# Designing a nanobody against a pyrin domain

Our target is a pyrin domain-containing protein from Catarrhini, the Old World monkeys and apes, and we may be looking at just one domain of it. The site is a mostly helical surface, with adjoining loops, that mixes hydrophobic and charged side chains.

Here is the target: MTSPQLEWTLQTLLEQLNEDELKSFKSLLRALPLEDVLQQTRWSEVEEADGKKLAEILIHTSSENWIRSATVTVLEEMNLTELCKMAKAEMLVRPPP

And here is our starting binder, a 118-residue nanobody: QVQLVEYGGGSVQAGGYLRLSCVASGSSESSLASGWYRQAPGKERELVASIFRSGYTFYADSVKGRFTISRDNAKNTVYLQMNSLKPEDTAVYYCAAPFPHSPDYLYWGQGTQVTVSS

Numbering runs sequentially along each chain, with no antibody scheme applied. All the structures and binding effects you will meet are computed predictions, not laboratory measurements.

At the outset, the binder's CDR2 lies over target L28, L32, P33 and T73 and reaches the acidic pair E76 and E77. CDR3 runs along the target helix bearing K23, S27 and R30. Each step makes one or more swaps in the baseline, our best design so far.

## 1. D104→A

D104→A versus the baseline: predicted binding is far weaker. This CDR3 aspartate only grazes target R30, yet with alanine the binder has no reliable placement. So faint a contact does not explain so large a loss, and we keep the starting design.

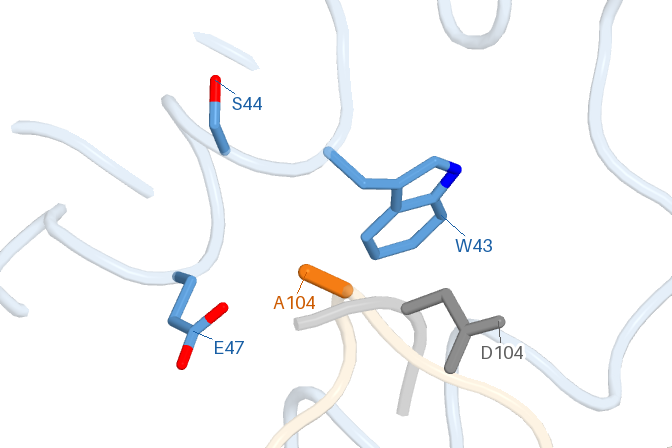
D104→A near target W43, S44 and E47, with the old side chain gray, the new one orange and target residues blue. Only one of the repeated predictions is pictured each time, with dashes for its possible hydrogen bonds; the text follows the consensus of the predictions, so the two can differ.

## 2. L106→A

If we introduce L106→A, the predicted verdict is a severe impairment. The CDR3 leucine rests against target R30, and the alanine variant has no dependable pose. Arginine has a long nonpolar stem, and alanine is probably too short to cover it.

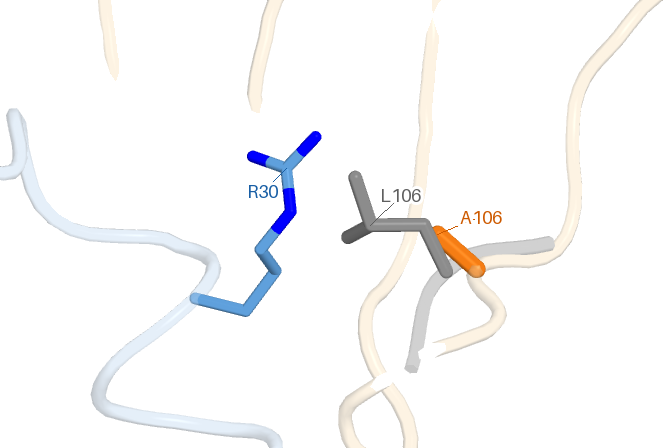
L106→A, overlaid on the earlier pose, with target R30.

## 3. Y56→D

For predicted binding, Y56→D is very harmful. The CDR2 tyrosine lies against target T73 and E76 and hydrogen-bonds to E76. With aspartate, no convincing complex emerges, plausibly because we have put a negative charge beside the target's glutamates.

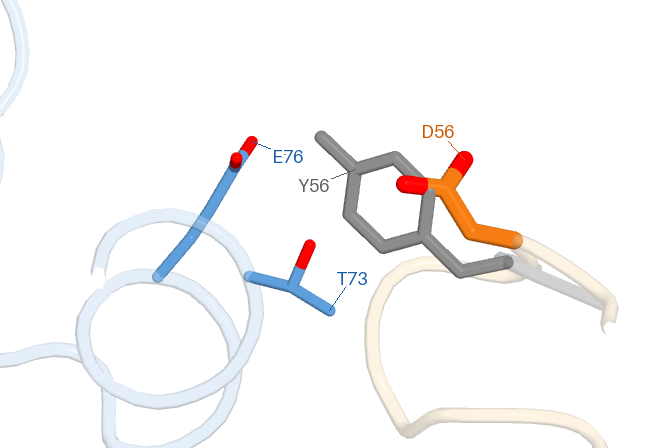
Y56→D, overlaid on the earlier pose, with target T73 and E76.

## 4. Y105→R

Compared with the baseline, the binder carrying Y105→R shows a large loss of predicted affinity. This CDR3 ring sits among target K26, S27, R30 and E47, and the arginine variant cannot be placed with confidence. Arginine might pair with E47, but it would also face the positive K26 and R30.

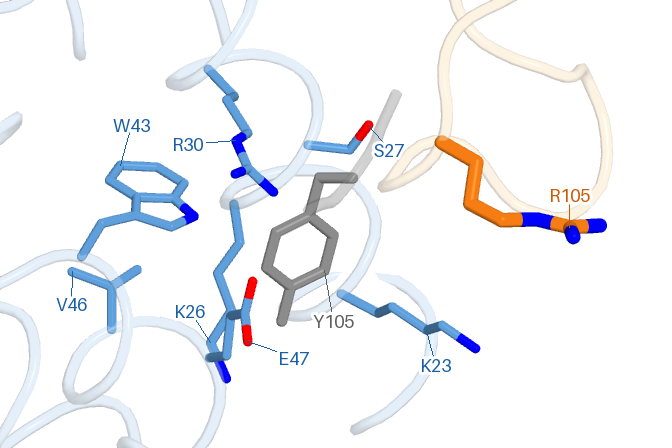
Y105→R among target K23, K26, S27, R30, W43, V46 and E47.

## 5. L32→I, F52→I and F58→H

The variant with L32→I, F52→I and F58→H is predicted to bind far less strongly. Binder L32, in CDR1, touches target L28. In CDR2, F52 covers target L28, L32 and E77, while F58 covers target L32, P33 and T73. The pose becomes uncertain, perhaps because smaller or more polar side chains cover this hydrophobic patch poorly, but we cannot single out one swap.

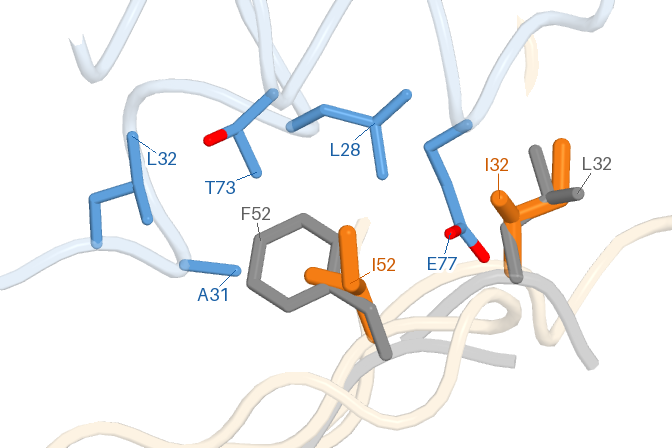
F52→I and L32→I, overlaid on the earlier pose, with target L28, A31, L32, T73 and E77.

## 6. Y56→N

Binding-wise, the Y56→N variant is predicted to be improved. It gives up the tyrosine's contacts with target T73 and E76 for a hydrogen bond to E77. Recall the aspartate: asparagine is about the same size but neutral and able to donate a hydrogen bond, which likely suits this acidic spot.

Elsewhere, binder R45 gains a backbone hydrogen bond to target Q39, while binder S54 loses its backbone bond to target E77. Binder Y105 leaves target R30, meets K23 and bonds to the backbone of E47. This is our new baseline.

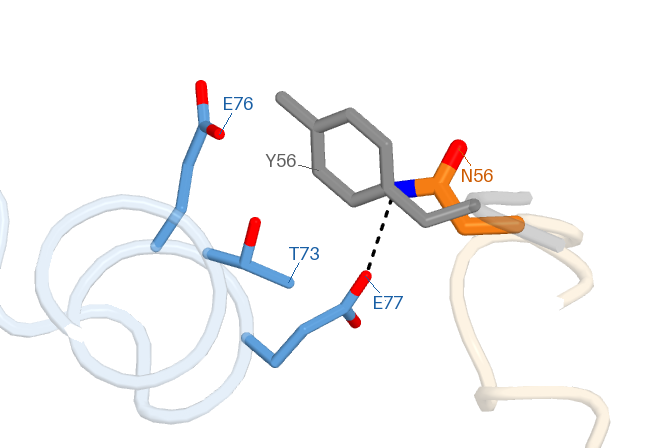
Y56→N with target T73, E76 and E77.

## 7. A33→V, S50→E and S54→Y

A33→V, S50→E and S54→Y versus the baseline: far weaker in the prediction, with no trustworthy pose. Binder A33 brushes target L28 and A31, while the CDR2 serines, S50 and S54, hydrogen-bond to the target's A31 backbone and E77, respectively. Every replacement is larger, so crowding and lost bonds are both candidates.

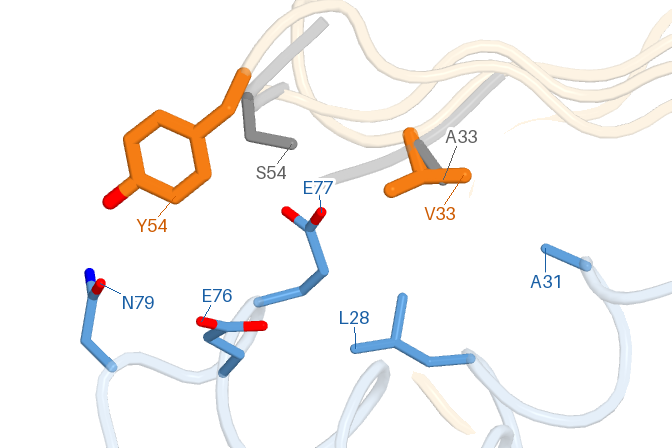
S54→Y and A33→V, overlaid on the earlier pose, with target L28, A31, E76, E77 and N79.

## 8. N56→S, F58→W and F99→Y

Introduce N56→S, F58→W and F99→Y, and predicted binding suffers badly. Binder N56 bonds to target E77, F58 covers target L32, P33 and T73, and F99 in CDR3 skims target S27. The variant's placement is unresolved. Serine may fall short or tryptophan may crowd the patch, but this step cannot tell us which.

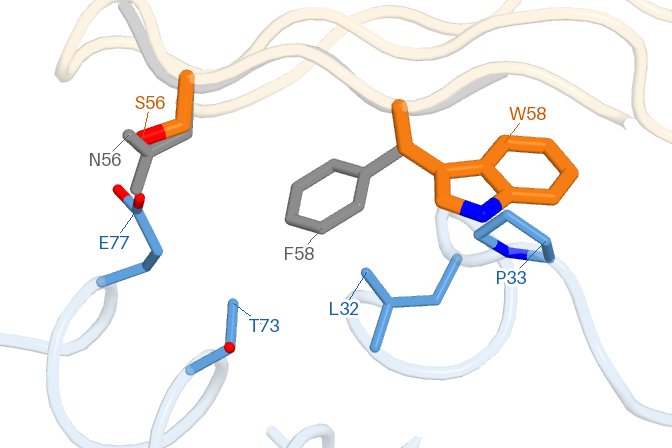
F58→W and N56→S, overlaid on the earlier pose, with target L32, P33, T73 and E77.

## 9. S30→I

S30→I is harmful to predicted binding. Neither side chain at this CDR1 position keeps in touch with the target. Binder R53 and S54 gain hydrogen bonds to target E77, but binder L32 loses hold of target L28. The effect is presumably indirect, perhaps through the shape of the loop.

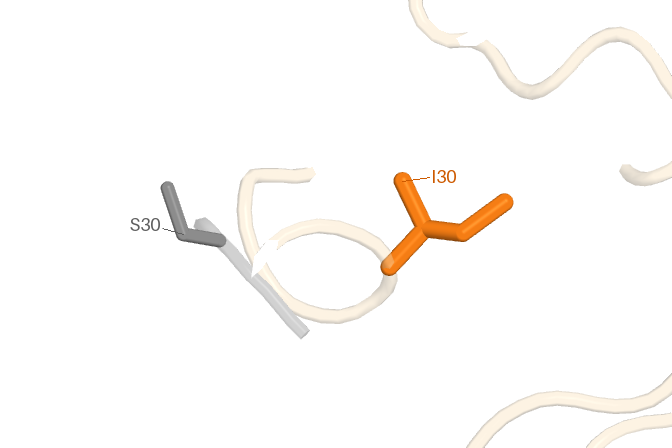
S30→I, with the old binder overlaid on the new pose and no target residue close enough to draw.

## 10. F52→R and P103→Q

Next to the baseline, the binder with F52→R and P103→Q loses much of its predicted affinity and has no settled pose. Binder F52 lies across target L28, A31, L32 and E77, whereas P103 in CDR3 only glances off target E47. A charge on that largely nonpolar patch is the natural suspect, though losing proline could also loosen the loop.

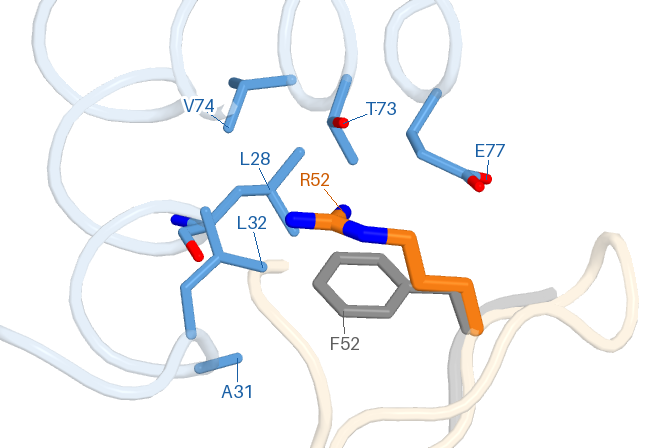
F52→R, overlaid on the earlier pose, with target L28, A31, L32, T73, V74 and E77.

## 11. N56→H and P98→I

The variant with N56→H and P98→I is expected to bind less strongly than the baseline. Histidine keeps the bond to target E77, and isoleucine, in CDR3, keeps the contacts with target S27 and L28. Binder S50, Y105 and W108 gain contacts, but binder R45 loses its bond to target Q39, and binder P100 leaves target K23 and S24. These mixed changes implicate neither swap in particular.

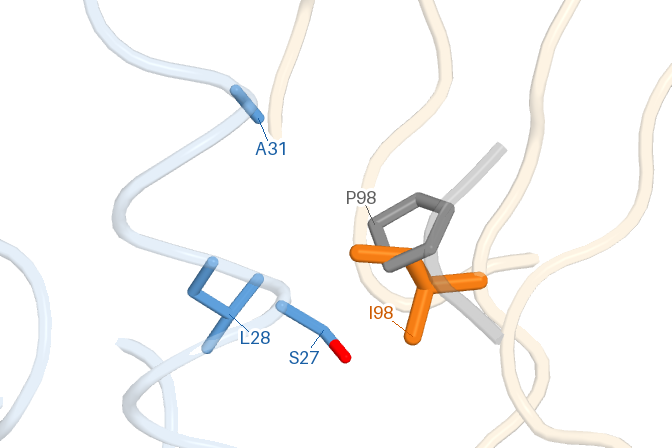
P98→I with target S27, L28 and A31.

## 12. L32→R, S50→Q and F52→L

In binding terms, the L32→R, S50→Q and F52→L variant is heavily impaired in the prediction, and its pose is in doubt. The original residues all meet the target around L28 and A31, with binder S50 bonding to the A31 backbone. Added charge, a longer polar side chain or the missing ring could each be responsible.

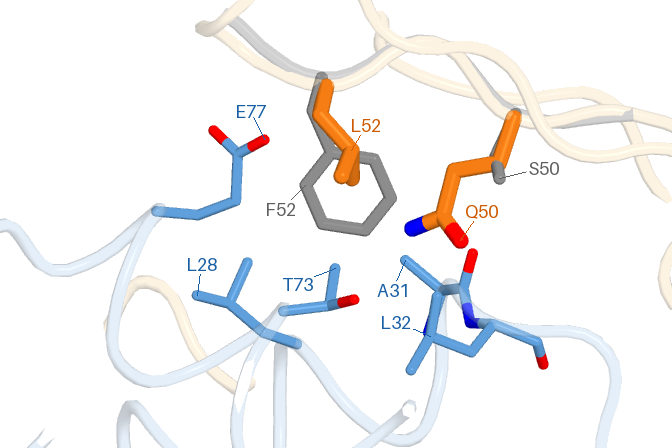
F52→L and S50→Q, overlaid on the earlier pose, with target L28, A31, L32, T73 and E77.

## 13. F99→Y and Y105→R

F99→Y and Y105→R versus the baseline: much weaker computed binding, with no credible pose. Binder F99 hardly reaches target S27, but Y105 lies against target K23, K26, S27 and E47 and bonds to the E47 backbone. The result echoes step 4 and again suggests that arginine sits poorly among basic neighbors, although F99→Y may contribute.

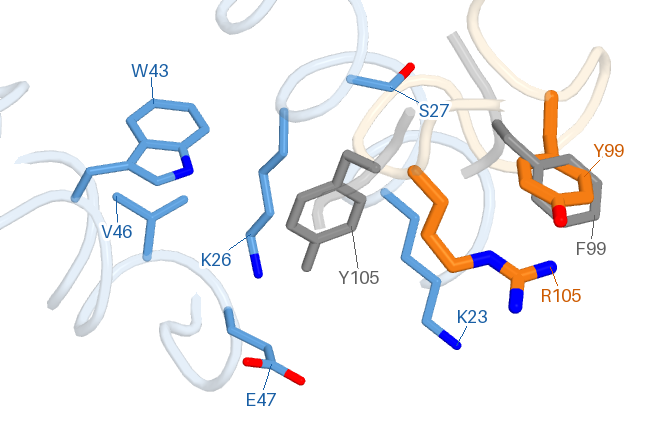
Y105→R and F99→Y, overlaid on the earlier pose, with target K23, K26, S27, W43, V46 and E47.

## 14. D104→A

If we introduce D104→A on this baseline, the predicted verdict is a large impairment. Where aspartate grazes target R30, alanine makes a backbone hydrogen bond to it and touches target E47. Binder F99 and H101 gain hydrogen bonds too, but binder P98 leaves target L28, and binder P100 leaves target K23 and S24. CDR3 seems to resettle, and new bonds evidently do not guarantee a better fit.

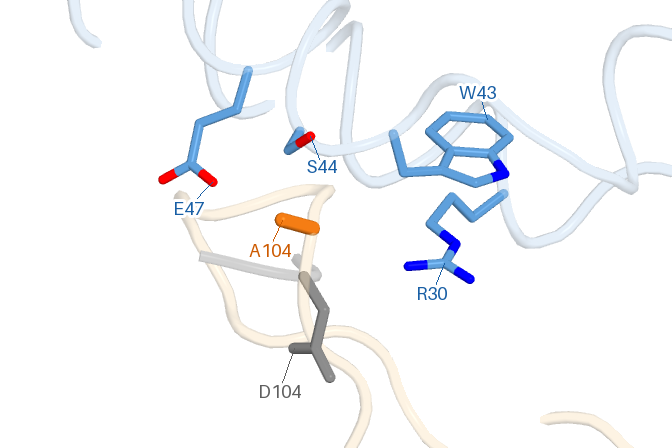
D104→A with target R30, W43, S44 and E47.

## 15. F58→W

For predicted binding, F58→W is very damaging. Phenylalanine fits against target L32, P33 and T73, while tryptophan leaves the binder without a clear placement. The larger ring probably does not fit, and this swap alone could account for step 8.

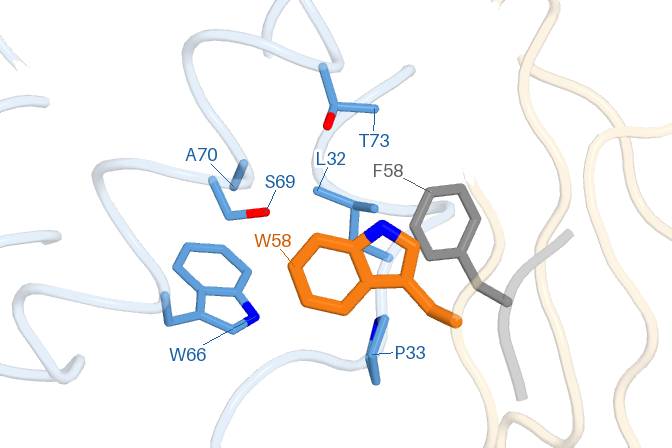
F58→W with target L32, P33, W66, S69, A70 and T73.

## 16. T57→I, P98→I and H101→G

Compared with the baseline, the binder carrying T57→I, P98→I and H101→G gains predicted affinity. Binder position 57 makes no lasting target contact either way, I98 takes over proline's contacts with target S27 and L28, and glycine drops histidine's faint touch on target D20.

Binder P103 now meets target D20 and K23, and binder S50 rests against target A31, while binder L32 and P100 lose contacts. Exchanging a proline and adding a glycine may let CDR3 reseat itself. But P98→I was also in the weaker variant of step 11, so credit stays with the trio, which we carry forward.

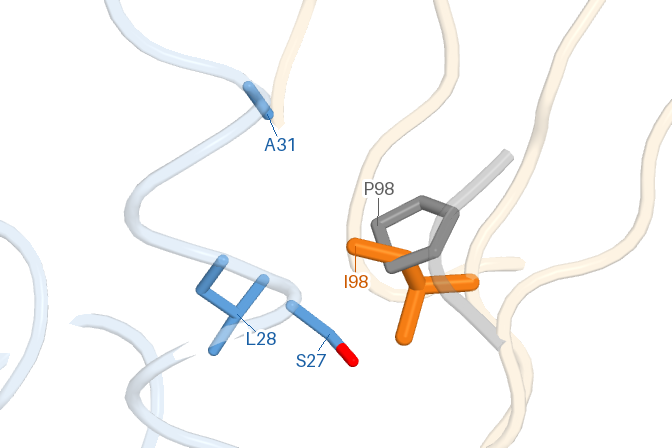
P98→I with target S27, L28 and A31.

## 17. R53→V

The R53→V variant is predicted to bind less strongly than the baseline. This CDR2 arginine lightly touches target E77 and N79, and valine grazes only E77. Binder L32 regains target L28 and binder Y105 bonds to target D20, but binder P103 leaves target D20 and K23, and binder D104 loses a backbone bond to target S24. Losing a positive charge near E77 may matter, as may the changes along CDR3.

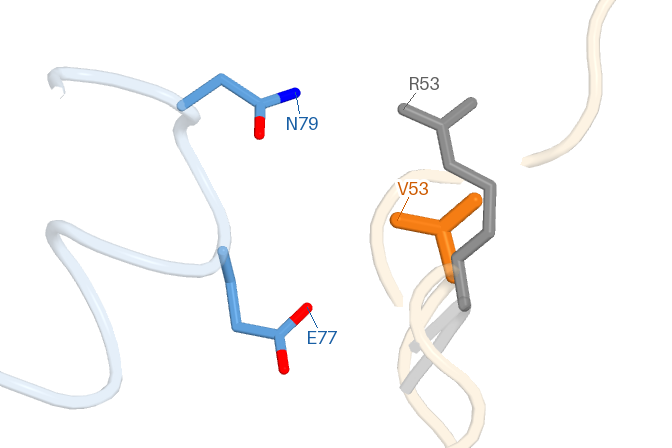
R53→V with target E77 and N79.

## 18. D104→A and L106→M

Binding-wise, the variant with D104→A and L106→M is predicted to be improved. In this baseline, binder D104 touches target S24 and bonds to it through both side chain and backbone. Alanine makes backbone bonds to target S24 and S27. Methionine lies against target R30, which leucine by now only brushes, probably helped by its longer, flexible side chain. Binder S102 gains contact with target D20, while binder S50 no longer presses against target A31.

Alone, D104→A is strongly unfavorable in steps 1 and 14. The difference could come from methionine, the altered CDR3 or both. We keep the pair.

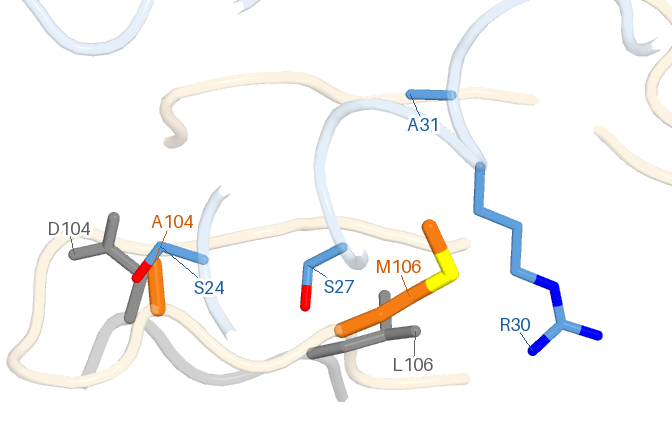
D104→A and L106→M with target S24, S27, R30 and A31.

## What this target wants

Our best design carries Y56→N, T57→I, P98→I, H101→G, D104→A and L106→M. It is predicted to bind far better than the start, with a confidently modelled interface.

Here is its sequence: QVQLVEYGGGSVQAGGYLRLSCVASGSSESSLASGWYRQAPGKERELVASIFRSGNIFYADSVKGRFTISRDNAKNTVYLQMNSLKPEDTAVYYCAAIFPGSPAYMYWGQGTQVTVSS

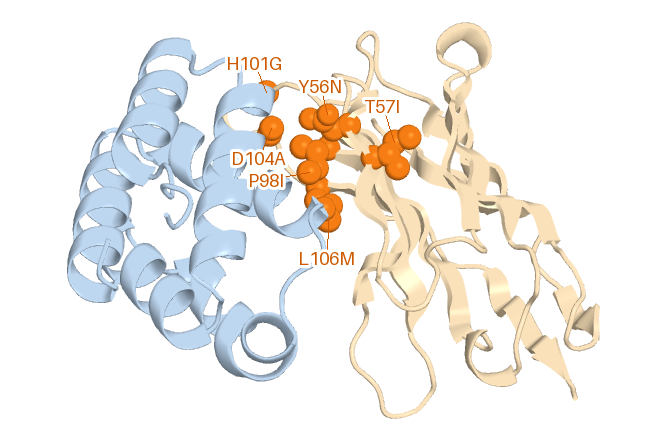
The whole final complex, with the target pale blue, the binder pale orange and side chains that differ from the start as orange spheres.

The predictions favor hydrophobic cover for target L28, A31, L32 and P33, supplied by binder L47, F52, F58 and I98. Keep phenylalanine at 58 rather than tryptophan. Keeping it at 52 also looks prudent, though that position is only ever changed alongside others.

At target E77, they favor compact, neutral hydrogen-bond donors, binder S54 and N56, with R53 retained nearby and no aspartate at 56. Binder Y37 and S50 bond to the target backbone at R30 and A31, and the backbone of binder R45 bonds to target Q39.

Along the target's helix from D20 to R30, they favor a close-fitting CDR3: binder S102 and P103 against target D20, the backbone of binder A104 bonding to target S24 and S27, and binder M106, with framework W108, covering target R30. Avoid arginine at binder position 105, alanine at 106 and isoleucine at 30. And treat alanine at 104 as conditional, since the predictions favor it only alongside M106 and the altered loop.